# Reshaping a Helical Minibinder Against FAM33A, Mutation by Mutation

The surface covered here is a broad, mostly helical face of Protein FAM33A from the spider genus *Caerostris*. Greasy side chains run along it, bordered by many acidic ones. The binder, an 80-residue minibinder, lays one long helix across this face. Structures and outcomes alike were computed by a prediction model; no experiment has confirmed them.

Target sequence: MYKNRKRNFQHLVQLIEEIESTFLYASNSFDCLRQELNAHTSLDPEKLTACDCRVREQDSKTLLKVLQEHRKMTEELKELCKMIVCEVKDYNHPALLNRQKDINLKITELLDNLSHEELQVDQYQIKLFRQISSTIAKSE

Starting binder sequence: RLKELMKAVKEWQKKLKDDYDEEERRDRREERRDRERDDDDDDDDRRIRRIKRRLKKIRRRIGLHQIDFRLAKLIFFERR

This is the structural model for those sequences.
């Protein structure tokens, strides 16, 4: 009985390269989403009609669902990266370990950014609701 | 023009769903094969293969996610 450490190490290196590619894909997707979120939340609800606020409220729900799904996938990627760090440690290869740890730090930053954007959308929805409520109160 | 683009995006979305379903069936066959083959002692190799399959699922979900987002963006563009 003997171990295939060389083959397993080569597969681990390939997996780390695939993780890097997957992270770039997720990060680029978030950059596109963030641009739309910034455009969406830039319009002051106080300057919108109640009808426009209702439409924007629905759009905000869609954007929030997109953000939540993106966070979910990024959290799963983070869990895989933790497992990879454990596998890499057994090979005593400092350069490869640091490569994976750098990716893990970037994933944590992406999750922080996702949380920030979710909060911005939530706060914007509150402003939209207040504007709708204010308009109804004035007409009464 | 915008209606044609939305139609193309919906066709791409359908194709990605079909590809995802086919990849999931392939992944299930690979998992069964790994369980049936697995009289060997190489637990490290099994762990690495399982991580790789989970990563493939994440990549497919990101692809579907991007298609859903692009469709939503086209709808928002109409309103602006």
């Amino acid at each position: 009985m003997y171990k295939n450490r060389k083959r397993n190490f080569q597969h681990l290196v390939q997996l780390i390269e695939e993780i890097e590619s997957t992270f770039l894909y997720a990060s680029n997707s978030f950059d596109c989403l963030r641009q739309e979120l910034n455009a969406h939340t830039s319009l002051d609800p106080e300057k919108l009609t109640a009808c426009d606020c209702r439409v924007r409220e629905q759009d905000s729900k869609t954007l929030l669902k997109v953000l939540q799904e993106h966070r979910k996938m990024t959290e799963e990627l983070k869990e895989l990266c933790k497992m990879i760090v454990c596998e890499v440690k057994d090979y005593n290869h400092p350069a490869l370990l640091n490569r994976q740890k750098d990716i893990n730090l970037k994933i944590t930053e992406l999750l922080d950014n996702l949380s920030h954007e979710e909060l911005q959308v939530d706060q914007y929805q509150i402003k939209l609701f207040r504007q709708i409520s204010s308009t109804i109160a004035k007409s009464e | 023009r915008l209606k044609e683009l939305m139609k193309a995006v919906k066709e791409w979305q359908k194709k990605l769903k079909d590809d995802y379903d086919e990849e999931e069936r392939r992944d299930r066959r690979e998992e069964r094969r790994d369980r049936e083959r697995d009289d060997d002692d190489d637990d490290d190799d099994r762990r690495i293969r399982r991580i790789k399959r989970r990563l493939k699922k994440i990549r497919r979900r990101i692809g579907l996610h991007q298609i859903d987002f692009r469709l939503a963006k086209l709808i928002f563009f109409e309103r602006r």

In the starting model, the binder's Leu55 and Ile58 sat against the target's Leu80, while its Phe69 met the target's Cys32, Leu33 and Val66. Near the helix end, the binder's Phe76 and Arg79 reached the target's Asp59. Each round below mutated the binder only and was judged against the parent sequence, the best design so far.

## Arg59→Glu

Arg59 lay mid-helix, hydrogen-bonding to the target's Thr22 and to the backbone of its Glu18. The mutation replaced a positive side chain with a negative one. The mutant scored below the parent sequence, which was kept. Glu59 was not placed with confidence, so its contacts can't be read; repulsion from the target's nearby Glu18 may have contributed.

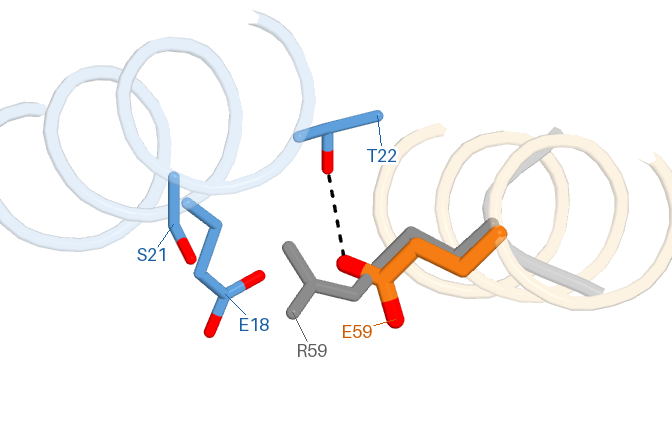
Arg59→Glu, with the old side chain in gray, the new one in orange and the target's Glu18, Ser21 and Thr22 in blue. These views use one predicted model apiece and draw its polar contacts as dashes; the text follows the consensus of the predictions, so the two can differ.

## Arg79→Gly

Near the end of the helix, Arg79 formed a salt bridge with the target's Asp59 and packed against its Val55. Glycine has no side chain to do either. This mutation was predicted to impair binding, and Arg79 stayed. The model was unsure of the new position, but losing the charge pair is a likely cause.

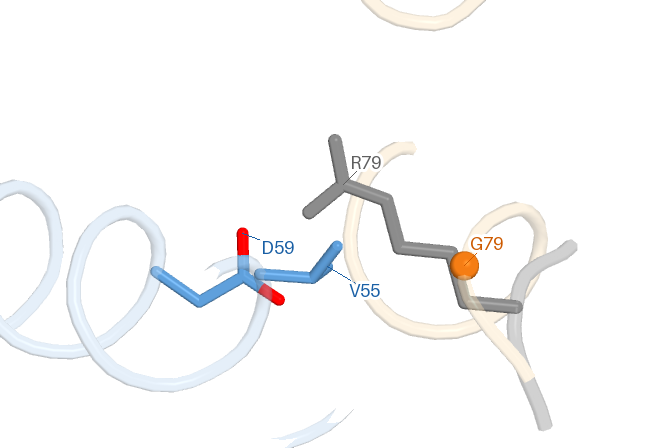
Arg79→Gly beside the target's Val55 and Asp59.

## Arg61→Glu

Arg61 made salt bridges with the target's Glu69 and Glu76 and rested on its Met73. Glutamate reversed the charge. The mutant scored above the parent sequence, so Glu61 was carried forward. It still touched Met73 but now sat near Glu76, a like charge. These contacts don't explain the gain; on charge alone, one would have expected a loss.

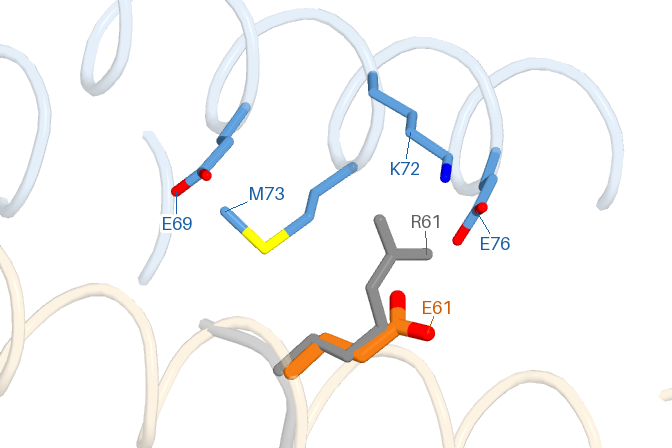
Arg61→Glu near the target's Glu69, Lys72, Met73 and Glu76.

## Leu55→Ile + Arg59→Lys + Arg80→Val

Leu55 filled a greasy spot formed by the target's Ile19 and Leu80, with Glu18 and Thr22 alongside. Arg59 held Thr22 and the backbone of Glu18, and Arg80 paired with the target's Glu36. Together, the three mutations scored far below the parent sequence and were dropped. None of the new side chains was confidently placed, and the round can't say which one did the harm.

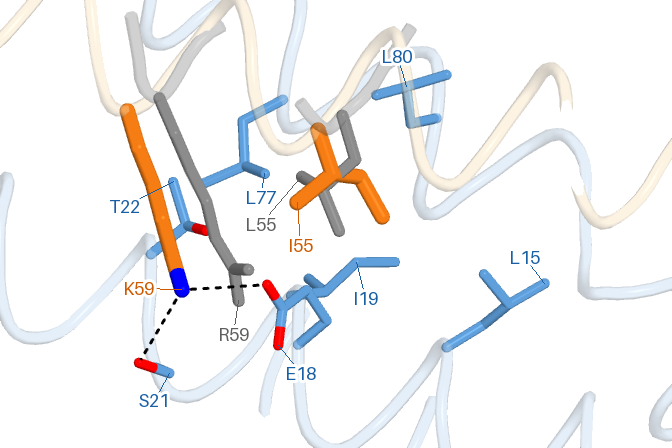
Leu55→Ile and Arg59→Lys near the target's Leu15, Glu18, Ile19, Ser21, Thr22, Leu77 and Leu80.

## Arg59→Gln

Here Arg59, still bonded to the target's Thr22 and the backbone of Glu18, became a neutral amide. Binding was predicted to improve by a large margin, and Gln59 joined the parent sequence. The new side chain kept the hydrogen bond to Thr22 and gave up the one to Glu18. A polar, uncharged group may simply suit Thr22 well, though that alone hardly accounts for so large a gain.

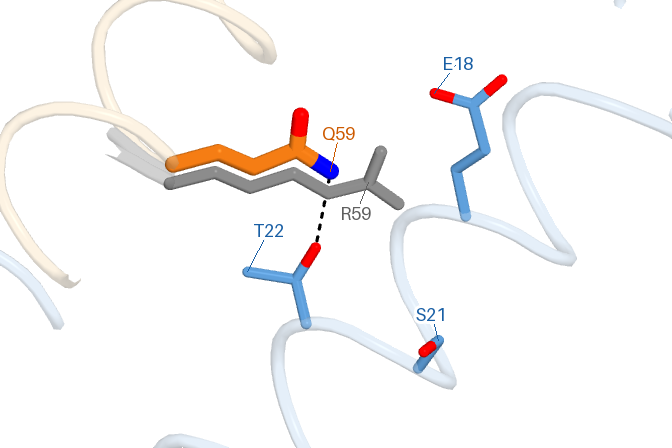
Arg59→Gln beside the target's Glu18, Ser21 and Thr22.

## Gln59→Glu

This mutation kept nearly the same size and shape but added a negative charge where Gln59 had bonded to the target's Thr22. The score fell far below that of the parent sequence, and Gln59 remained. Glu59 had no reliable position in the model. With size almost unchanged, the added charge, close to the target's Glu18, is the likeliest culprit.

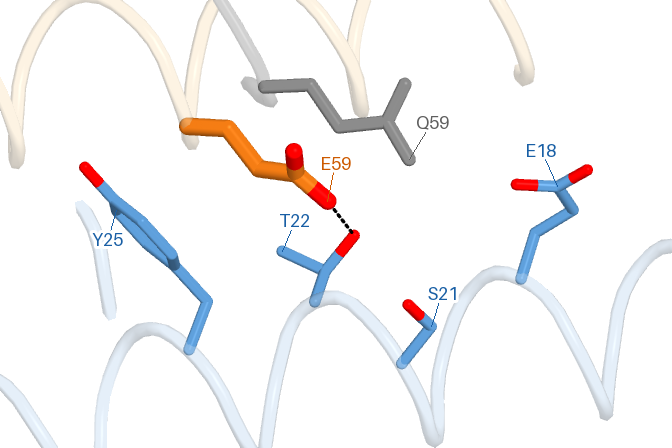
Gln59→Glu near the target's Glu18, Ser21, Thr22 and Tyr25.

## Phe69→Glu

Phe69 pressed into the target's Cys32, Leu33, Glu36 and Val66. Glutamate put a charge in that place. The mutation was predicted to impair binding severely, and the parent sequence stood. Glu69 found hydrogen bonds to the target's Ser29 and His70 but lost all four earlier contacts, probably because a charged group is a poor match for a greasy patch.

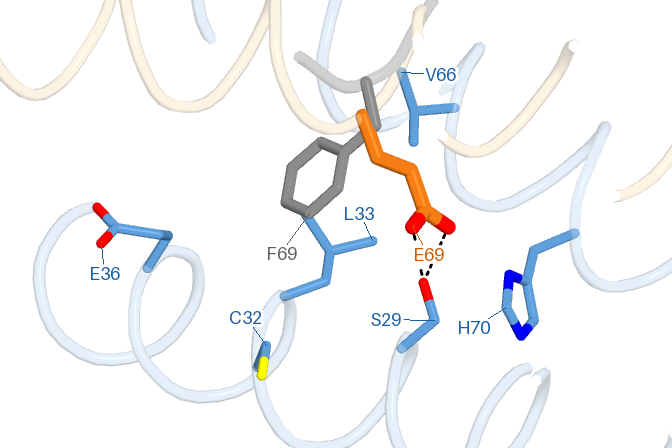
Phe69→Glu among the target's Ser29, Cys32, Leu33, Glu36, Val66 and His70.

## Arg54→Thr + Glu61→Asp + Phe69→Tyr

Arg54 lay against the target's Leu80 and Met83, Glu61 against its Met73, and Phe69 in the patch around Leu33 and Val66. The trio scored far below the parent sequence, so none was kept. Thr54 lost Met83, Asp61 kept the contacts of Glu61, and Tyr69 lost Cys32 and Glu36. The smaller contact at two positions may have mattered, but the mutations were not tested separately.

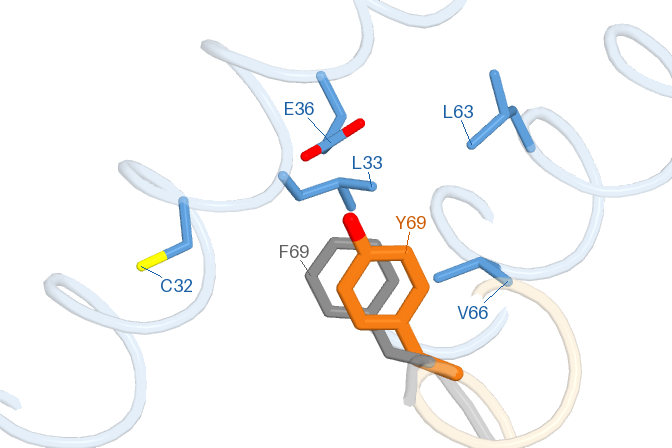
Phe69→Tyr near the target's Cys32, Leu33, Glu36, Leu63 and Val66.

## Asp42→Gly + Asp45→Glu + Leu55→Val

Asp42 and Asp45 both formed salt bridges with the target's Arg7, and Asp42 also bonded to Asn8. Leu55 packed against Glu18, Ile19 and Leu80. The combination was predicted to impair binding by a wide margin and was set aside. No new side chain was confidently placed. Glycine can't pair with Arg7, which may be part of the story, but the blame can't be divided.

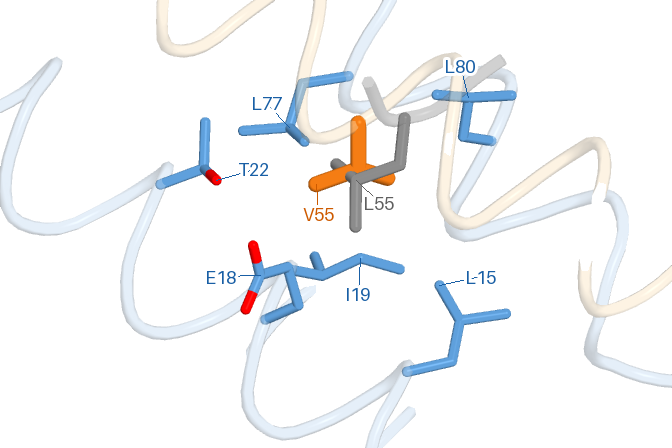
Leu55→Val near the target's Leu15, Glu18, Ile19, Thr22, Leu77 and Leu80.

## Arg79→Glu

The salt bridge between Arg79 and the target's Asp59 was tested again, this time by reversing the binder's charge. The mutant scored far below the parent sequence, and Arg79 was retained. Glu79 now stood near Asp59, acid against acid, so repulsion is a natural explanation.

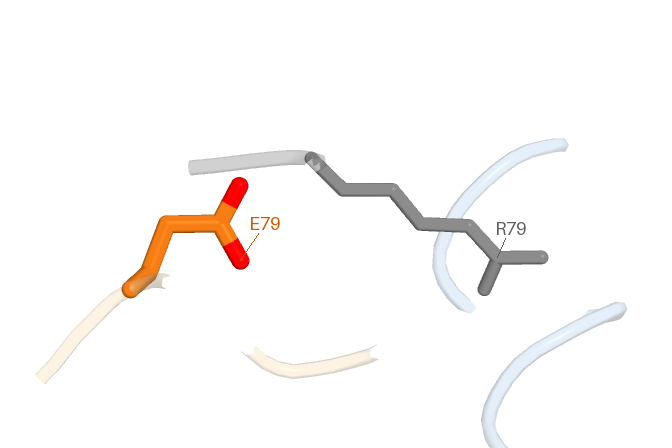
Arg79→Glu, with the old binder laid onto the new pose and no target residue close enough to be drawn.

## Phe76→Arg

Phe76 packed on the target's Asp59, Thr62 and Leu63. Arginine is long and positively charged, so a pairing with Asp59 was conceivable. Yet binding was predicted to be much weaker, and Phe76 stayed. The model gave Arg76 no dependable position; the loss of a greasy aromatic ring beside Leu63 may be the reason.

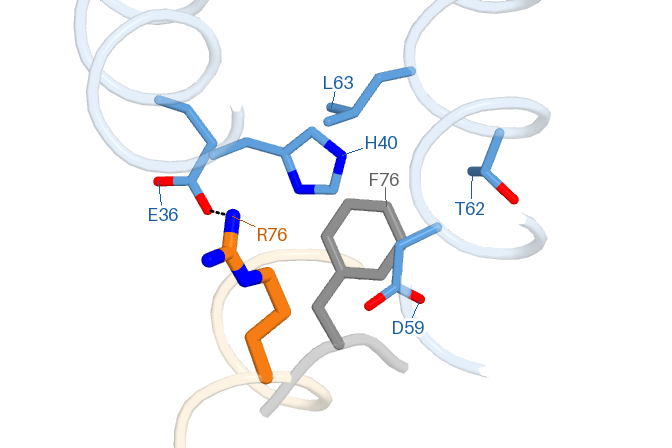
Phe76→Arg near the target's Glu36, His40, Asp59, Thr62 and Leu63.

## Asp68→His

Asp68 sat close to the target's Glu69, two like charges together. Histidine removed the binder's negative charge. Even so, the mutant scored below the parent sequence, which was left unchanged. His68 formed a hydrogen bond with Glu69, an apparent local improvement, so the contacts don't explain the result.

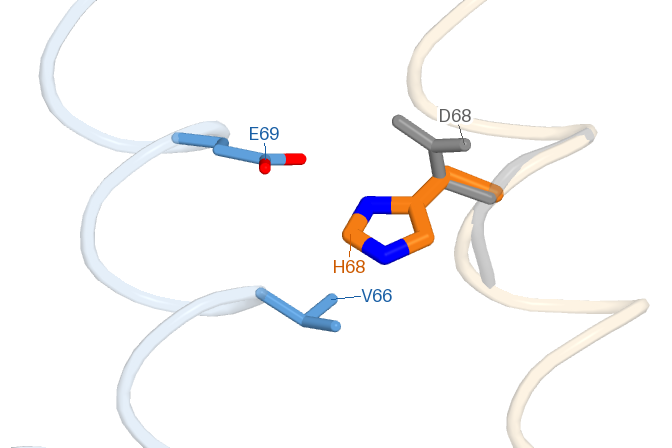
Asp68→His beside the target's Val66 and Glu69.

## Ile51→Leu + Ile62→Phe + Lys73→Gln

Ile51 packed on the target's Leu15, Leu80, Met83 and Ile84, Ile62 on its Tyr25 and Met73, while Lys73 made only a glancing contact with Glu36. As a set, the mutations scored above the parent sequence, and all three were carried forward. Leu51 lost Ile84, and Gln73 changed little. Phe62 added Thr22, Ala26 and His70, so its larger ring may have helped, though no round isolated it.

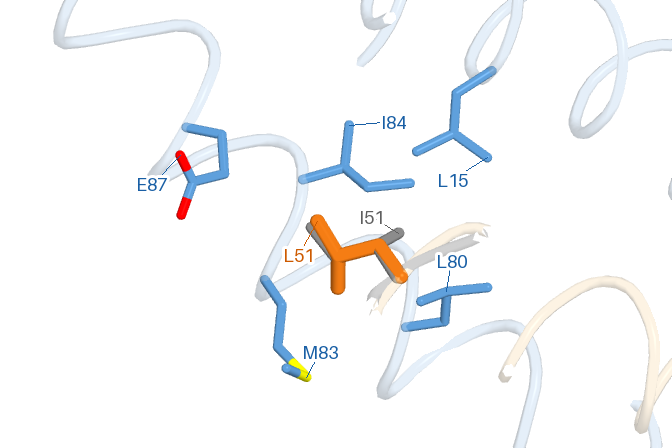
Ile51→Leu near the target's Leu15, Leu80, Met83, Ile84 and Glu87.

## Leu51→Gln + Gln73→His + Phe76→Asn

Leu51 touched the target's Leu15, Leu80 and Met83; Gln73 grazed Glu36; Phe76 packed on Asp59 and Leu63. The three mutations together were predicted to impair binding, and the parent sequence held. Gln51 kept Leu80 and met Ile84, while His73 and Asn76 each bonded to Glu36. Two greasy side chains had become polar, which may have outweighed the new bonds.

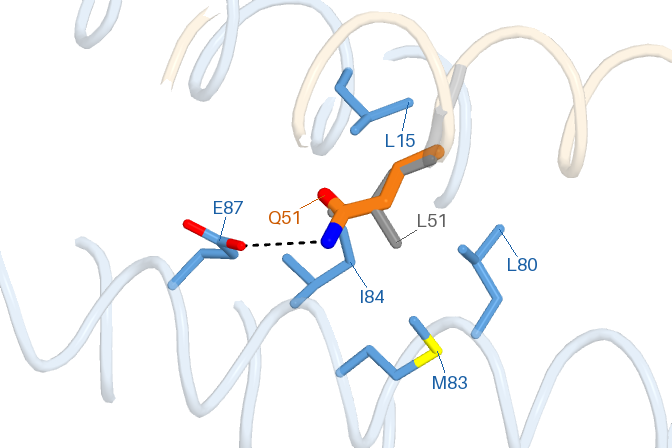
Leu51→Gln near the target's Leu15, Leu80, Met83, Ile84 and Glu87.

## Gln66→His

Gln66 packed on the target's Tyr25 and hydrogen-bonded to its Ser29. The histidine mutant scored level with the parent sequence, so Gln66 was kept. His66 still packed on Tyr25 but lost the bond to Ser29, which suggests that this bond counts for little in the prediction.

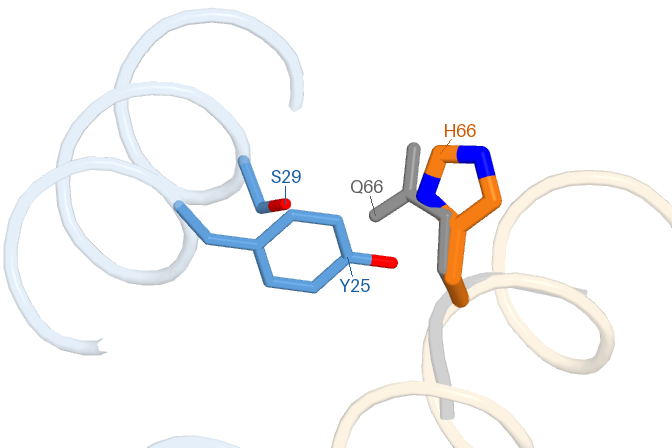
Gln66→His beside the target's Tyr25 and Ser29.

## Asp44→Gln + Leu51→Met + Lys52→Arg

Asp44 lay near the target's Glu87, a like charge; Leu51 packed on Leu15, Leu80 and Met83; Lys52 touched Leu15. The combined score was about the same as before, and the parent sequence did not change. Gln44 bonded to Asn8, Glu87 and Tyr91, Met51 added Ile84 and Glu87, and Arg52 paired with Glu18. Why so many added contacts brought no gain is unclear.

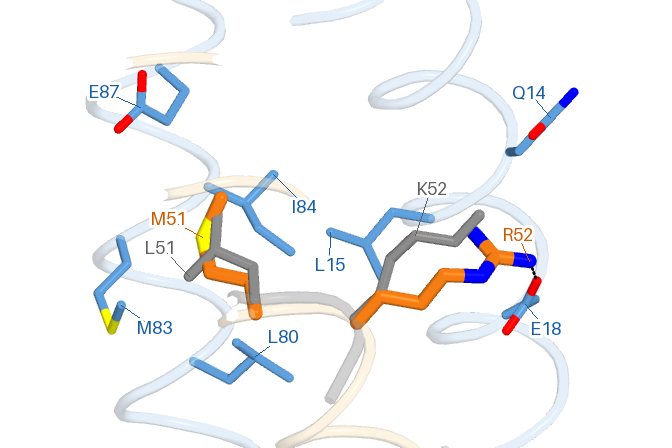
Leu51→Met and Lys52→Arg near the target's Gln14, Leu15, Glu18, Leu80, Met83, Ile84 and Glu87.

## Leu55→Phe + Phe62→Met + Phe69→Lys

Leu55 packed around the target's Leu15, Ile19 and Leu80, Phe62 around Tyr25 and Met73, and Phe69 around Leu33 and Val66. This trio scored below the parent sequence and was rejected. Phe55 gained Leu77, Met62 lost Tyr25 and His70, and Lys69 bonded to Ser29 but kept only Val66 from its old patch. A charge in that patch may have hurt, but the round can't single it out.

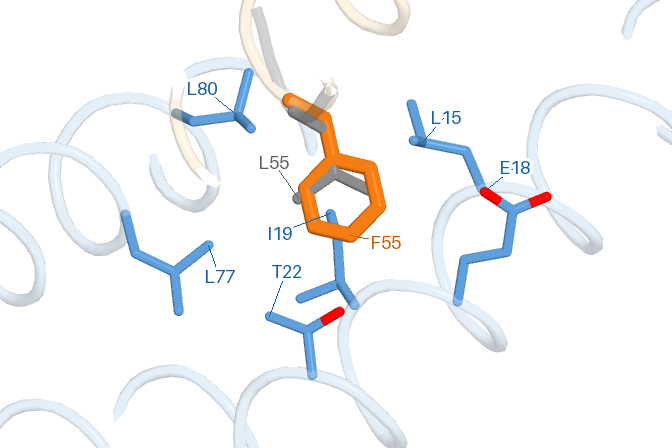
Leu55→Phe near the target's Leu15, Glu18, Ile19, Thr22, Leu77 and Leu80.

## Phe69→Val

Phe69 was then changed alone, from a large ring touching the target's Cys32, Leu33, Glu36 and Val66 to a small greasy side chain. The score was about the same, and Phe69 stayed. Val69 touched only Leu33, so the prediction seems to tolerate a smaller side chain here if it remains nonpolar.

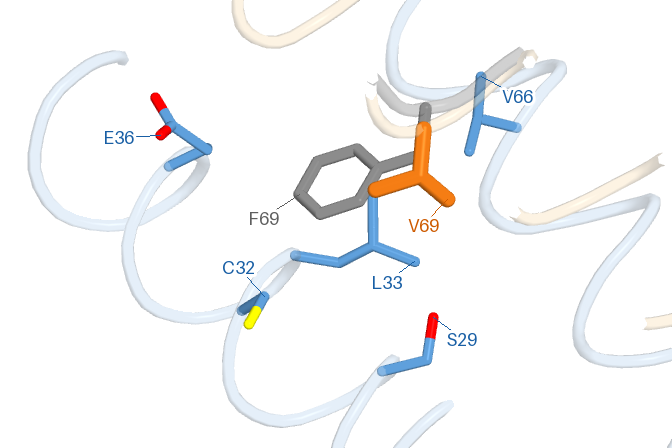
Phe69→Val among the target's Ser29, Cys32, Leu33, Glu36 and Val66.

## The Resulting Design

The best design was the parent sequence left standing after the last round: the start plus Arg61→Glu, Arg59→Gln, Ile51→Leu, Ile62→Phe and Lys73→Gln. It scored far above the starting binder, and its interface was modelled with confidence.

Final binder sequence: RLKELMKAVKEWQKKLKDDYDEEERRDRREERRDRERDDDDDDDDRRIRRLKRRLKKIQREFGLHQIDFRLAQLIFFERR

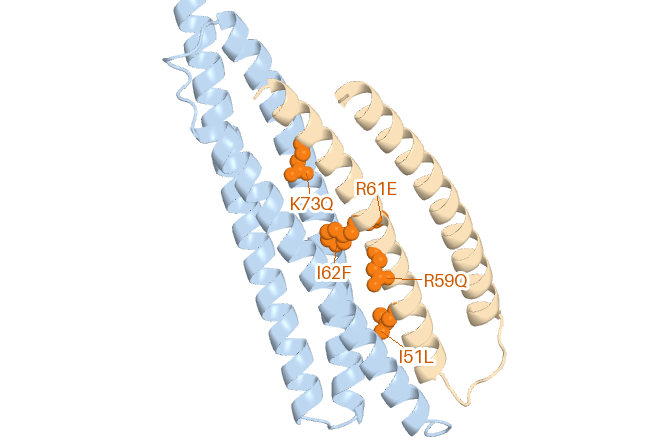
The whole final complex, with the target in pale blue, the binder in pale orange and the side chains that differ from the start as orange spheres.

## What This Target Wants From a Binder

The predictions favored a helix with a greasy stripe and a few well-chosen polar positions. At binder position 69, facing the target's Leu33 and Val66, they favored a nonpolar side chain: phenylalanine and valine scored alike, while glutamate did great harm. Position 76, near Leu63, favored phenylalanine over arginine. Leucine at 55 outlasted isoleucine, valine and phenylalanine, though always in mixed rounds. Leucine at 51 and phenylalanine at 62 arrived together, so their separate worth is unknown.

Charge mattered by location. Position 79 favored arginine opposite the target's Asp59; glycine was worse and glutamate far worse. Position 59, beside Thr22, favored neutral glutamine, and glutamate failed there against both arginine and glutamine. Yet glutamate beat arginine at 61 despite the acidic neighbors, and aspartate beat histidine at 68, so simple charge matching is not a complete guide.

The predictions therefore advise against placing charge in the greasy patch at 69, acid at 59 or 79, or arginine at 76. They also warn against counting contacts: several mutations gained hydrogen bonds without any predicted benefit.